# Changing a nanobody against an Acinetobacter lipoprotein

Target lipoprotein: MYINKILLAVASLGLLAACQQQVPSKQENKDQFNSVKIPVYQFNGISASARLRGPLQLKDECLYVNDILVVFPERSTEWNSKNQTLTYKGKKIALGEELDIAGGFGQFERDSQRIQNLSTLCDHKSIWFAG

Starting nanobody, numbered sequentially along the chain: DVQLVESGGGLVQAGGSLRLSCAASGFTGDTIVEYWGRQAPGKGREWVSGISWSDGSTAYASSVKGRFTISRDNAKNTLYLQMNNLKPEDTALYYCARIVADDPSNEPMVYWGQGTQVTVSS

Backbone model:
């Protein structure tokens, strides 16, 4: 969980509870603005080598390239909903900027249980798992 | 003070046209992208069309491609969206956004206006 420059005594993982009253800790302009989550999956280190290229698009808190829903690797991806910027493999990409990603198509019926944060509003006719 | 002000929304019958304007002022950082977004009642935000400052290229969501045209007048610092052949599903609050690199870390910052309402009657 989030903790910051409001440190105090040291100690256990719960040490920071005092002043926080459960204030979420990390940076930000408001963690609430970053609470919107995009579809992600646990990447196992093996990626298909096809390429998907086009501007990063947003619809209903789901991310698309060429109208293909993109599911990003959770550990290498952050989405800042306030700034509408994606951090992917250390590179920051704003909406509308060109994205060129390796990966391959998935299928909702086969793959849906491996996708986190997939809302019912995401159009998953075509799904791309980014590597 | 940075400011983005949209105008040109209104009520129009299906098949009609509107042109939205977004006047920008007060920006000092390098602009990366400008875009139009919209939010229909009960729906999330949708990126509609954007223009890149690096090469001037434009792009459109498939739902509006062929009907909407984004353009920019650099002398007036104004972004436009020409919307033709409007449909009831285009009804939304339309807002412009500008993404700039305006801090030493070169972190993108998003600015957007209050929006202008477009209502398309059937």
């Amino acid at each position: 969980m989030y903790i910051n420059k409001i440190l105090l005594a040291v100690a256990s993982l719960g040490l920071l509870a005092a002043c926080q009253q459960q204030v979420p800790s990390k940076q930000e302009n408001k963690d609430q603005f970053n609470s919107v989550k995009i579809p992600v999956y646990q990447f196992n280190g093996i990626s298909a080598s096809a390429r998907l290229r086009g501007p990063l698009q947003l619809k209903d808190e789901c991310l698309y390239v060429n109208d293909i829903l993109v599911v990003f690797p959770e550990r290498s991806t952050e989405w800042n909903s306030k700034n509408q910027t994606l951090t992917y493999k250390g590179k920051k990409i704003a909406l509308g900027e060109e994205l060129d990603i390796a990966g391959g198509f998935g299928q909702f019926e086969r793959d849906s249980q491996r996708i986190q944060n997939l809302s019912t509003l995401c159009d998953h006719k075509s799904i791309w798992f980014a590597g | 003070d940075v400011q983005l002000v949209e105008s040109g929304g209104g009520l129009v019958q299906a098949g009609g046209s509107l042109r939205l304007s977004c006047a920008a002022s007060g920006f000092t950082g390098d602009t990366i992208v400008e875009y139009w977004g919209r939010q229909a009642p009960g729906k999330g935000r949708e990126w509609v069309s954007g223009i890149s400052w690096s090469d001037g290229s434009t792009a459109y969501a498939s739902s509006v491609k062929g009907r909407f045209t984004i353009s920019r007048d650099n002398a007036k610092n104004t972004l436009y969206l020409q919307m033709n052949n409007l449909k009831p599903e285009d009804t939304a609050l339309y807002y412009c956004a500008r993404i700039v690199a305006d801090d030493p870390s070169n972190e993108p910052m998003v600015y957007w206006g209050q929006g202008t309402q477009v209502t398309v009657s059937s």

None of these binders was made or assayed, so every structure and binding effect is a prediction.

## Round 1: V110K

The CDR3 change V110K is predicted to be strongly deleterious. The binder's Val110 rests against target Asn83, whereas the lysine variant cannot be placed reliably on the target. A long, charged side chain may fit poorly where a compact hydrophobic one sits. The starting sequence remains the working design.

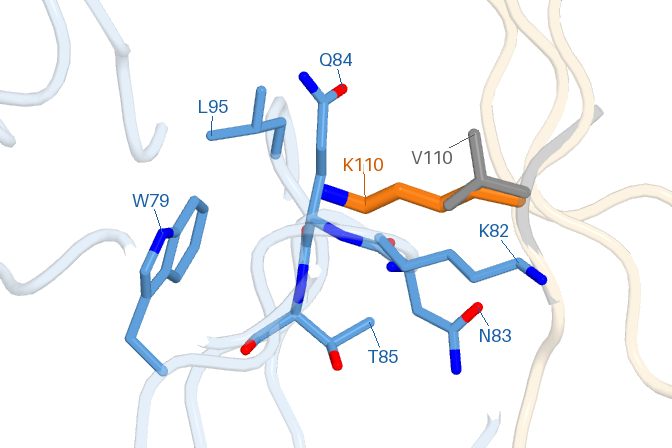
V110K on the earlier pose near target Lys82, Asn83 and Gln84, with the old side chain gray, the new one orange and target residues blue. Dashes in these pictures mark polar contacts in a single prediction; the text follows the consensus of the predictions, so the two can differ.

## Round 2: A59I

With A59I in CDR2, predicted binding is essentially unchanged. Alanine and isoleucine both touch target Pro55. Elsewhere, binder Gln39 meets target Phe33, and binder Arg45 adds hydrogen bonds to target Glu61 and Ser81. These additions bring no clear advantage, and Ala59 stays.

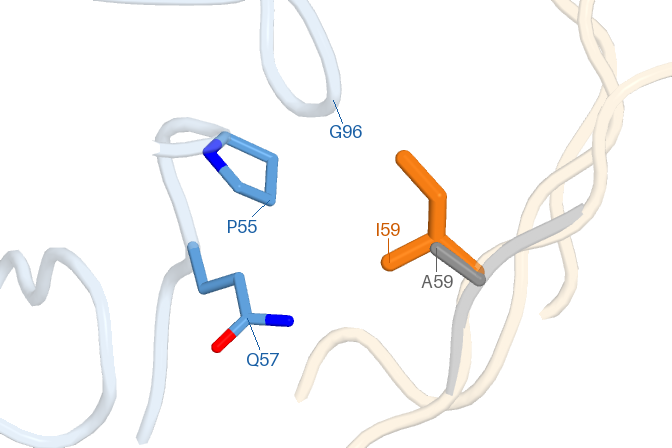
A59I beside target Pro55, Gln57 and Gly96.

## Round 3: Y35L

Y35L, in CDR1, is predicted to impair binding severely. The binder's Tyr35 hydrogen-bonds to target Gln84 and lies against target Leu95; with leucine, no dependable complex emerges. Leucine is hydrophobic but has neither the ring nor the hydroxyl, which suggests that hydrophobicity alone is insufficient here. Tyr35 is retained.

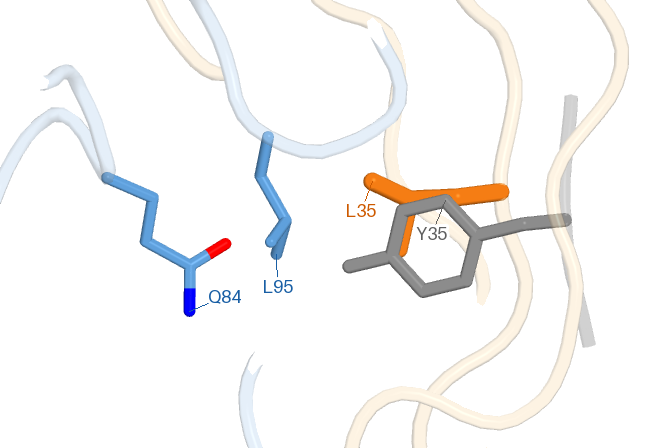
Y35L with target Gln84 and Leu95.

## Round 4: I99E, P108D and V110M

Together, the CDR3 changes I99E, P108D and V110M rank far lower than the working design. Beforehand, binder Ile99 touches target Ala94, binder Pro108 meets target Lys92 and makes a backbone hydrogen bond to target Asn83, and binder Val110 touches that same asparagine. The variant has no reliable binding geometry. Partly burying two new carboxylates could be costly, but no single change can be blamed, and all are discarded.

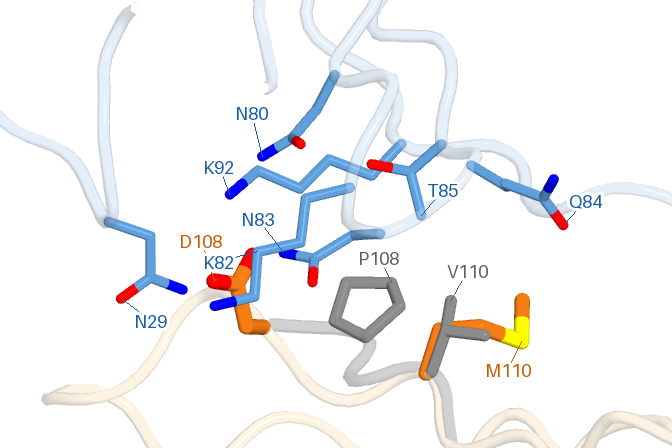
P108D and V110M on the earlier pose, near target Asn83, Gln84 and Lys92.

## Round 5: A59F

The CDR2 change A59F is predicted to boost binding greatly. Phenylalanine keeps alanine's contact with target Pro55, while the binder shifts and its Glu107 reaches target Lys92. Aromatic rings often stack well on proline, so a broader contact could explain a gain that isoleucine does not deliver, although the new pose may also contribute. A59F enters the working design.

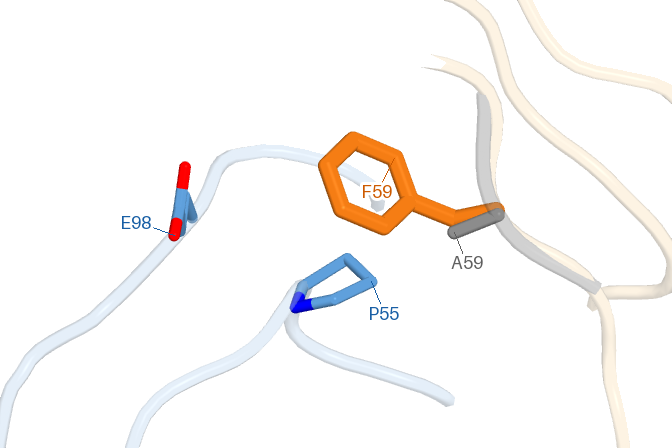
A59F beside target Pro55 and Glu98, with the old binder laid onto the new pose.

## Round 6: I99L

Predicted binding is reduced by I99L in CDR3. Leucine preserves isoleucine's contact with target Ala94 and also reaches target Glu97. As the pose adjusts, binder Val33 gains target Gly96, but binder Ile32 loses target Glu97. Moving a branch along the side chain may thus disturb the fit of neighboring CDR1, and Ile99 stays.

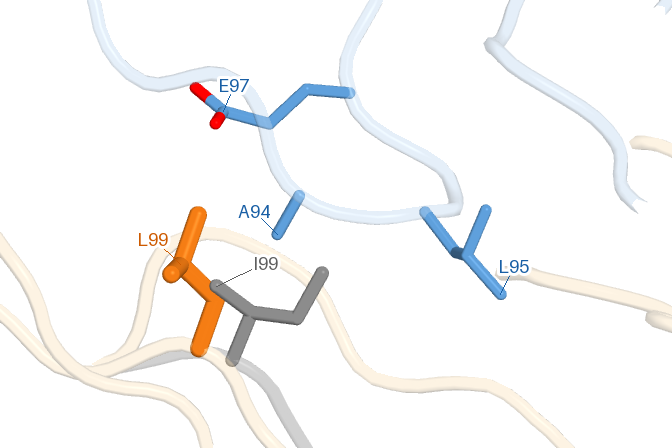
I99L among target Ala94, Leu95 and Glu97.

## Round 7: Y35A, V110A and Y111E

Combining Y35A in CDR1 with V110A and Y111E in CDR3 is predicted to be highly deleterious. In the working design, Tyr35 engages target Gln84 and Leu95, Val110 grazes target Tyr2, Asn83 and Ala94, and Tyr111 lies against target Ile3 and Gln21. No trustworthy placement is found for the variant, which is dropped. Removing Tyr35 is a plausible cause given round 3, though the effects are not separated.

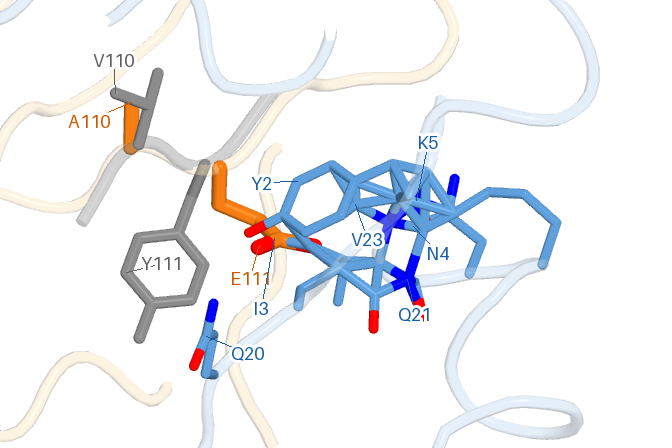
Y111E and V110A on the earlier pose, near target Tyr2, Ile3 and Gln21.

## Round 8: Y35F, V110L and Y111H

At the same positions, Y35F, V110L and Y111H are predicted to diminish binding sharply. The complex is too uncertain to show which of the earlier contacts survive. Phenylalanine keeps the ring of binder Tyr35 but lacks the hydroxyl for bonding to target Gln84. That loss may matter, although two accompanying changes prevent a firm conclusion. The working design stands.

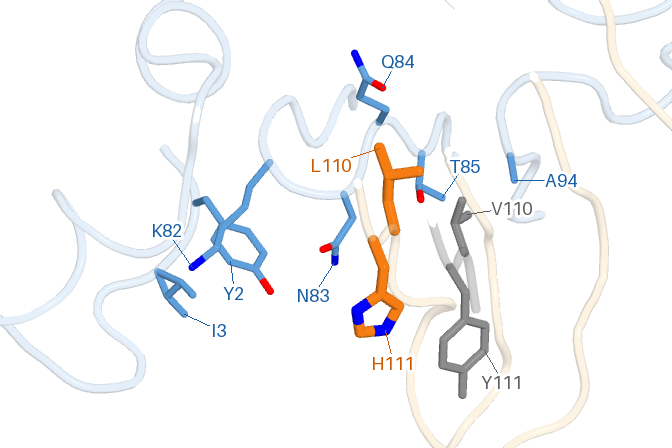
V110L and Y111H near target Tyr2, Ile3, Asn83 and Gln84.

## Round 9: I32L, F59P and D102R

I32L, F59P and D102R, one in each CDR, are predicted to be neutral as a set. Binder Leu32 only brushes target Glu97, which isoleucine contacts more fully, and binder position 102 has no stable partner before or after. Binder Pro59 still meets target Pro55, and a shifted pose brings binder Val33 against target Gly96. A nonaromatic ring may therefore serve at position 59, unless the other changes offset a loss. None is carried forward.

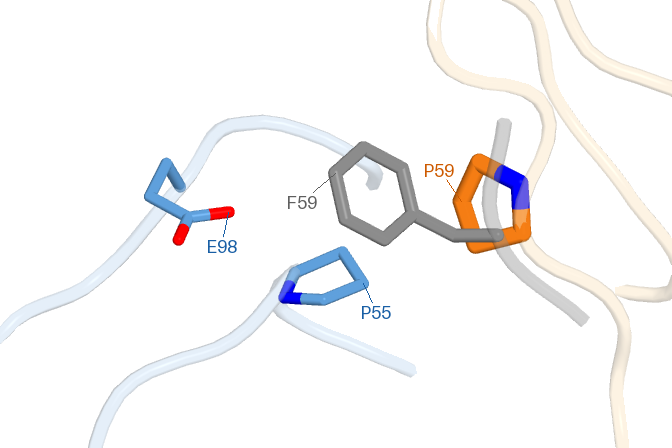
F59P beside target Pro55 and Glu98.

## Round 10: Y111L

Y111L in CDR3 is predicted to improve binding. Leucine gives up tyrosine's contacts with target Ile3 and Gln21 and makes no lasting ones of its own. The binder resettles, with its Val33, Ser62 and Ile99 gaining target Glu97, Asp67 and Leu95, respectively, while its Arg45 and Pro108 lose target Gln84 and Lys92. The benefit seems to be indirect, arising from this repositioning. Y111L joins A59F in the working design.

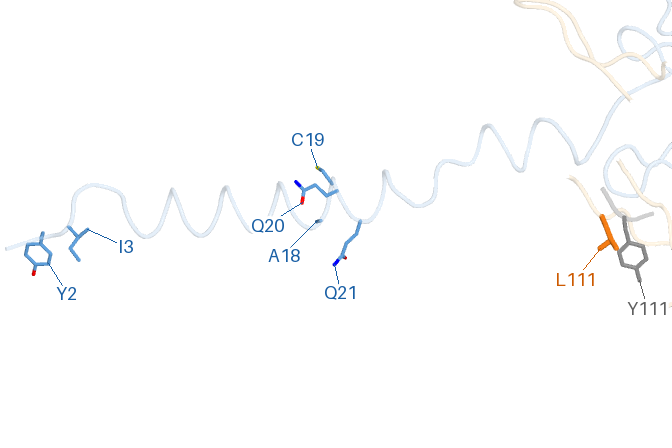
Y111L near target Tyr2, Ile3, Gln20 and Gln21.

## Round 11: I32M, Y35N and P108M

The variant with I32M and Y35N in CDR1 and P108M in CDR3 ranks lower. Binder Met32 retains only a faint contact with target Glu97. Binder Asn35 trades tyrosine's interactions for a hydrogen bond to the backbone of target Leu95. Binder Met108 lies against target Lys92 and Ile93, where proline only skims the surface.

The pose also moves, separating binder Ser62, Ile99 and Val110 from target Asp67, Leu95 and Gln84, respectively. These losses may outweigh the new contacts, and the set is not kept.

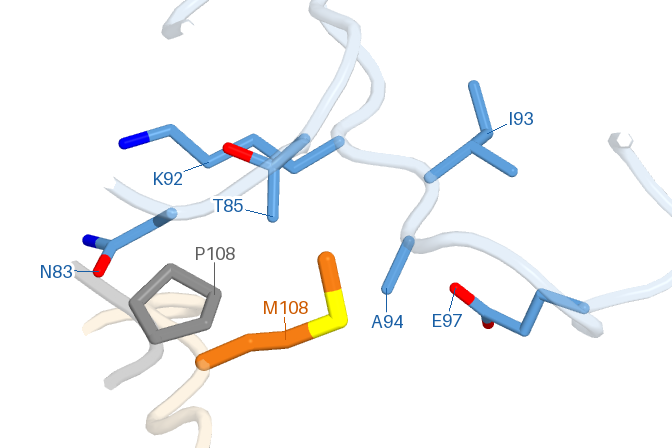
P108M near target Asn83, Thr85, Lys92 and Ile93.

## Round 12: V100T

With V100T in CDR3, predicted binding is greatly reduced. Neither side chain holds a stable contact with the target, so direct contacts do not explain the result. In the altered pose, binder Arg45 bonds to the backbone of target Ser81, and binder Pro108 meets target Lys92 and Ala94. However, binder Trp47, Ser62 and Ile99 lose target Gly96, Asp67 and Leu95, respectively. Replacing a methyl group with a hydroxyl may reshape the loop. Val100 stays.

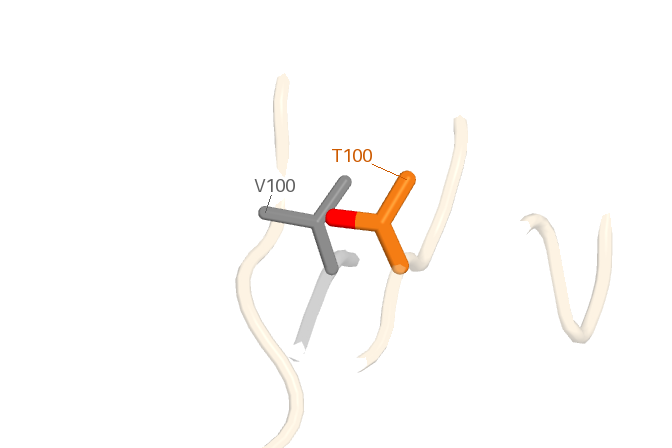
V100T, with no target residue close enough to be drawn.

## Round 13: Y35R

The CDR1 change Y35R is predicted to be severely deleterious and is set aside. Tyrosine's pairing with target Gln84 and Leu95 gives way to a complex with no well-defined arrangement. Arginine can donate hydrogen bonds, but its charge and flexibility probably suit the space beside target Leu95 less well than a neutral ring does.

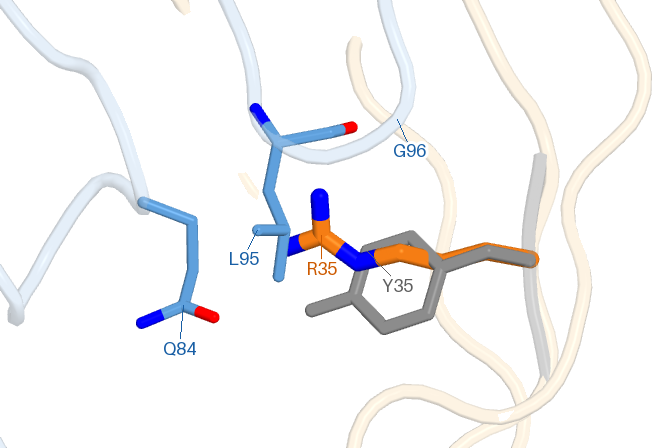
Y35R on the earlier pose, beside target Gln84, Leu95 and Gly96.

## Round 14: N106S, V110L and L111Y

Predicted binding is improved by N106S, V110L and L111Y together in CDR3. Binder Leu110 contacts target Asn83 and Gln84 just as valine does, binder positions 106 and 111 have no persistent partner in either design, and binder Trp112 loses target Gln84. Leucine may fill its site more fully, but the contacts do not reveal which change helps.

All three enter the working design, restoring Tyr111. V110L also appears in round 8, a reminder that a poorly ranked combination does not rule out each of its members.

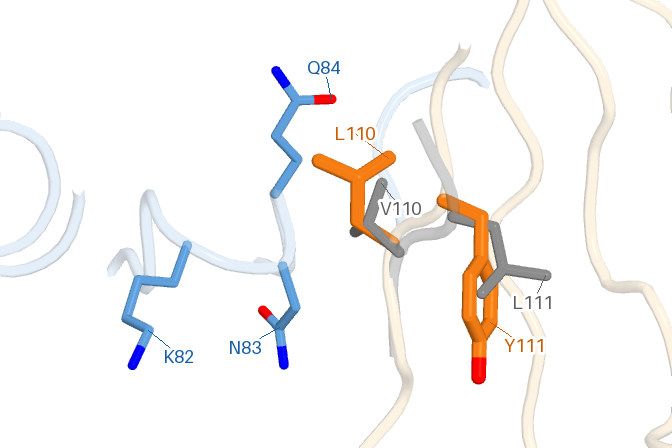
V110L and L111Y with target Lys82, Asn83 and Gln84.

## Round 15: F59I, I99T and P108V

F59I in CDR2, with I99T and P108V in CDR3, ranks far lower. Binder Phe59 spans target Pro55 and Glu98, whereas isoleucine reaches only the proline. Binder Thr99 keeps target Ala94 but loses Leu95, and binder Val108 touches target Thr85 in place of proline's backbone hydrogen bond to target Asn83.

As the pose shifts, binder Arg45 adds contacts with target Glu61, Ser81 and Gln84, but binder Val33, Tyr35 and Trp47 lose target Glu97, Leu95 and Pro55, respectively. Thinner hydrophobic coverage is a plausible collective cause, and the changes are rejected.

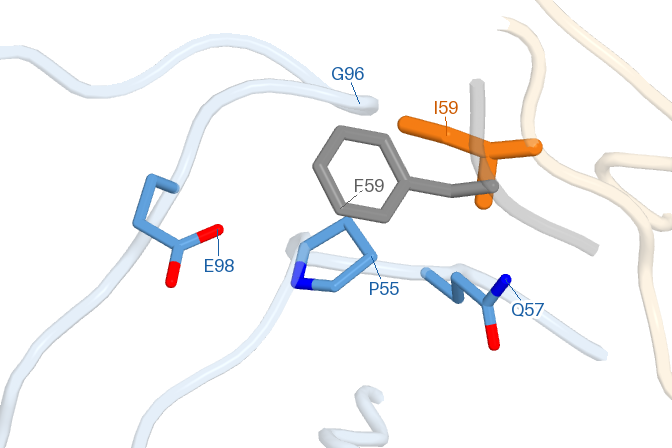
F59I near target Pro55, Gln57, Gly96 and Glu98.

## Round 16: F59R, E107Q and M109Y

F59R in CDR2, with E107Q and M109Y in CDR3, is predicted to impair binding greatly. Binder Arg59 still touches target Pro55 and forms a salt bridge with target Glu98. Meanwhile, binder Gln107 gives up glutamate's salt bridge to target Lys92 and hydrogen bond to target Asn83, leaving only glancing contacts. Binder position 109 grazes target Asn83 either way.

In the shifted pose, binder Arg45 gains a hydrogen bond to target Ser81, and binder Ser62 loses one to target Asp67. The new salt bridge apparently cannot make up for the losses, and the working design is unchanged.

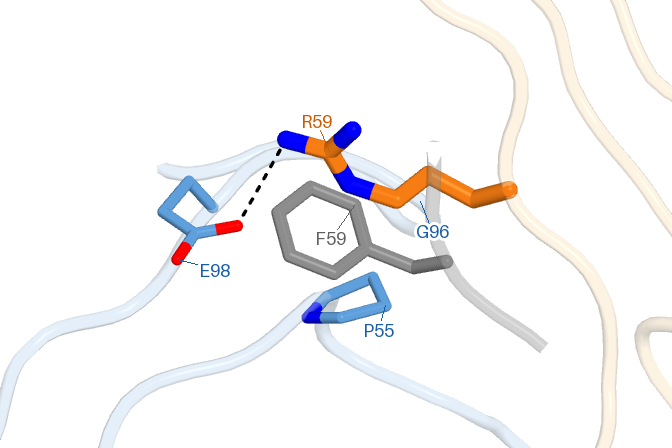
F59R beside target Pro55, Gly96 and Glu98.

## The design with A59F, N106S and V110L

The best design overall comes from round 14. It carries A59F, N106S and V110L and ranks far higher than the start in predicted binding.

Its sequence: DVQLVESGGGLVQAGGSLRLSCAASGFTGDTIVEYWGRQAPGKGREWVSGISWSDGSTFYASSVKGRFTISRDNAKNTLYLQMNNLKPEDTALYYCARIVADDPSSEPMLYWGQGTQVTVSS

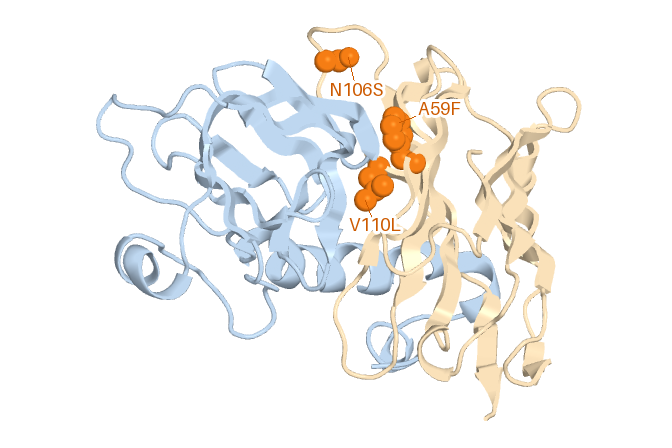
The whole complex, with the target pale blue, the binder pale orange and the side chains changed by A59F, N106S and V110L as orange spheres.

## What the predictions favor against this target

The predictions favor hydrophobic coverage of target Pro55, Ala94 and Leu95, with polar contacts nearby. Phenylalanine at binder position 59 gives the clearest single gain, although proline is tolerated in one combination. Binder position 35 does best with tyrosine, which offers a ring to target Leu95 and a hydroxyl to target Gln84. In CDR3, the preferred residues are isoleucine at 99, valine at 100, and leucine or valine at 110. Binder Glu107 pairs with target Lys92 and joins binder Pro108 in bonding to target Asn83, though neither is changed alone.

The framework also carries the modelled interface, but its preferences are untested. Binder Trp47 covers target Pro55, Gln57, Leu58, Leu95 and Gly96. Binder Gly44 and Arg45 make backbone hydrogen bonds to target Asp60, and the arginine forms a salt bridge with target Glu61.

The predictions argue against replacing binder Tyr35, placing lysine at position 110, or assuming that conservative changes such as I99L and V100T are harmless. They favor preserving the fit of the whole interface over adding a contact at the expense of existing ones.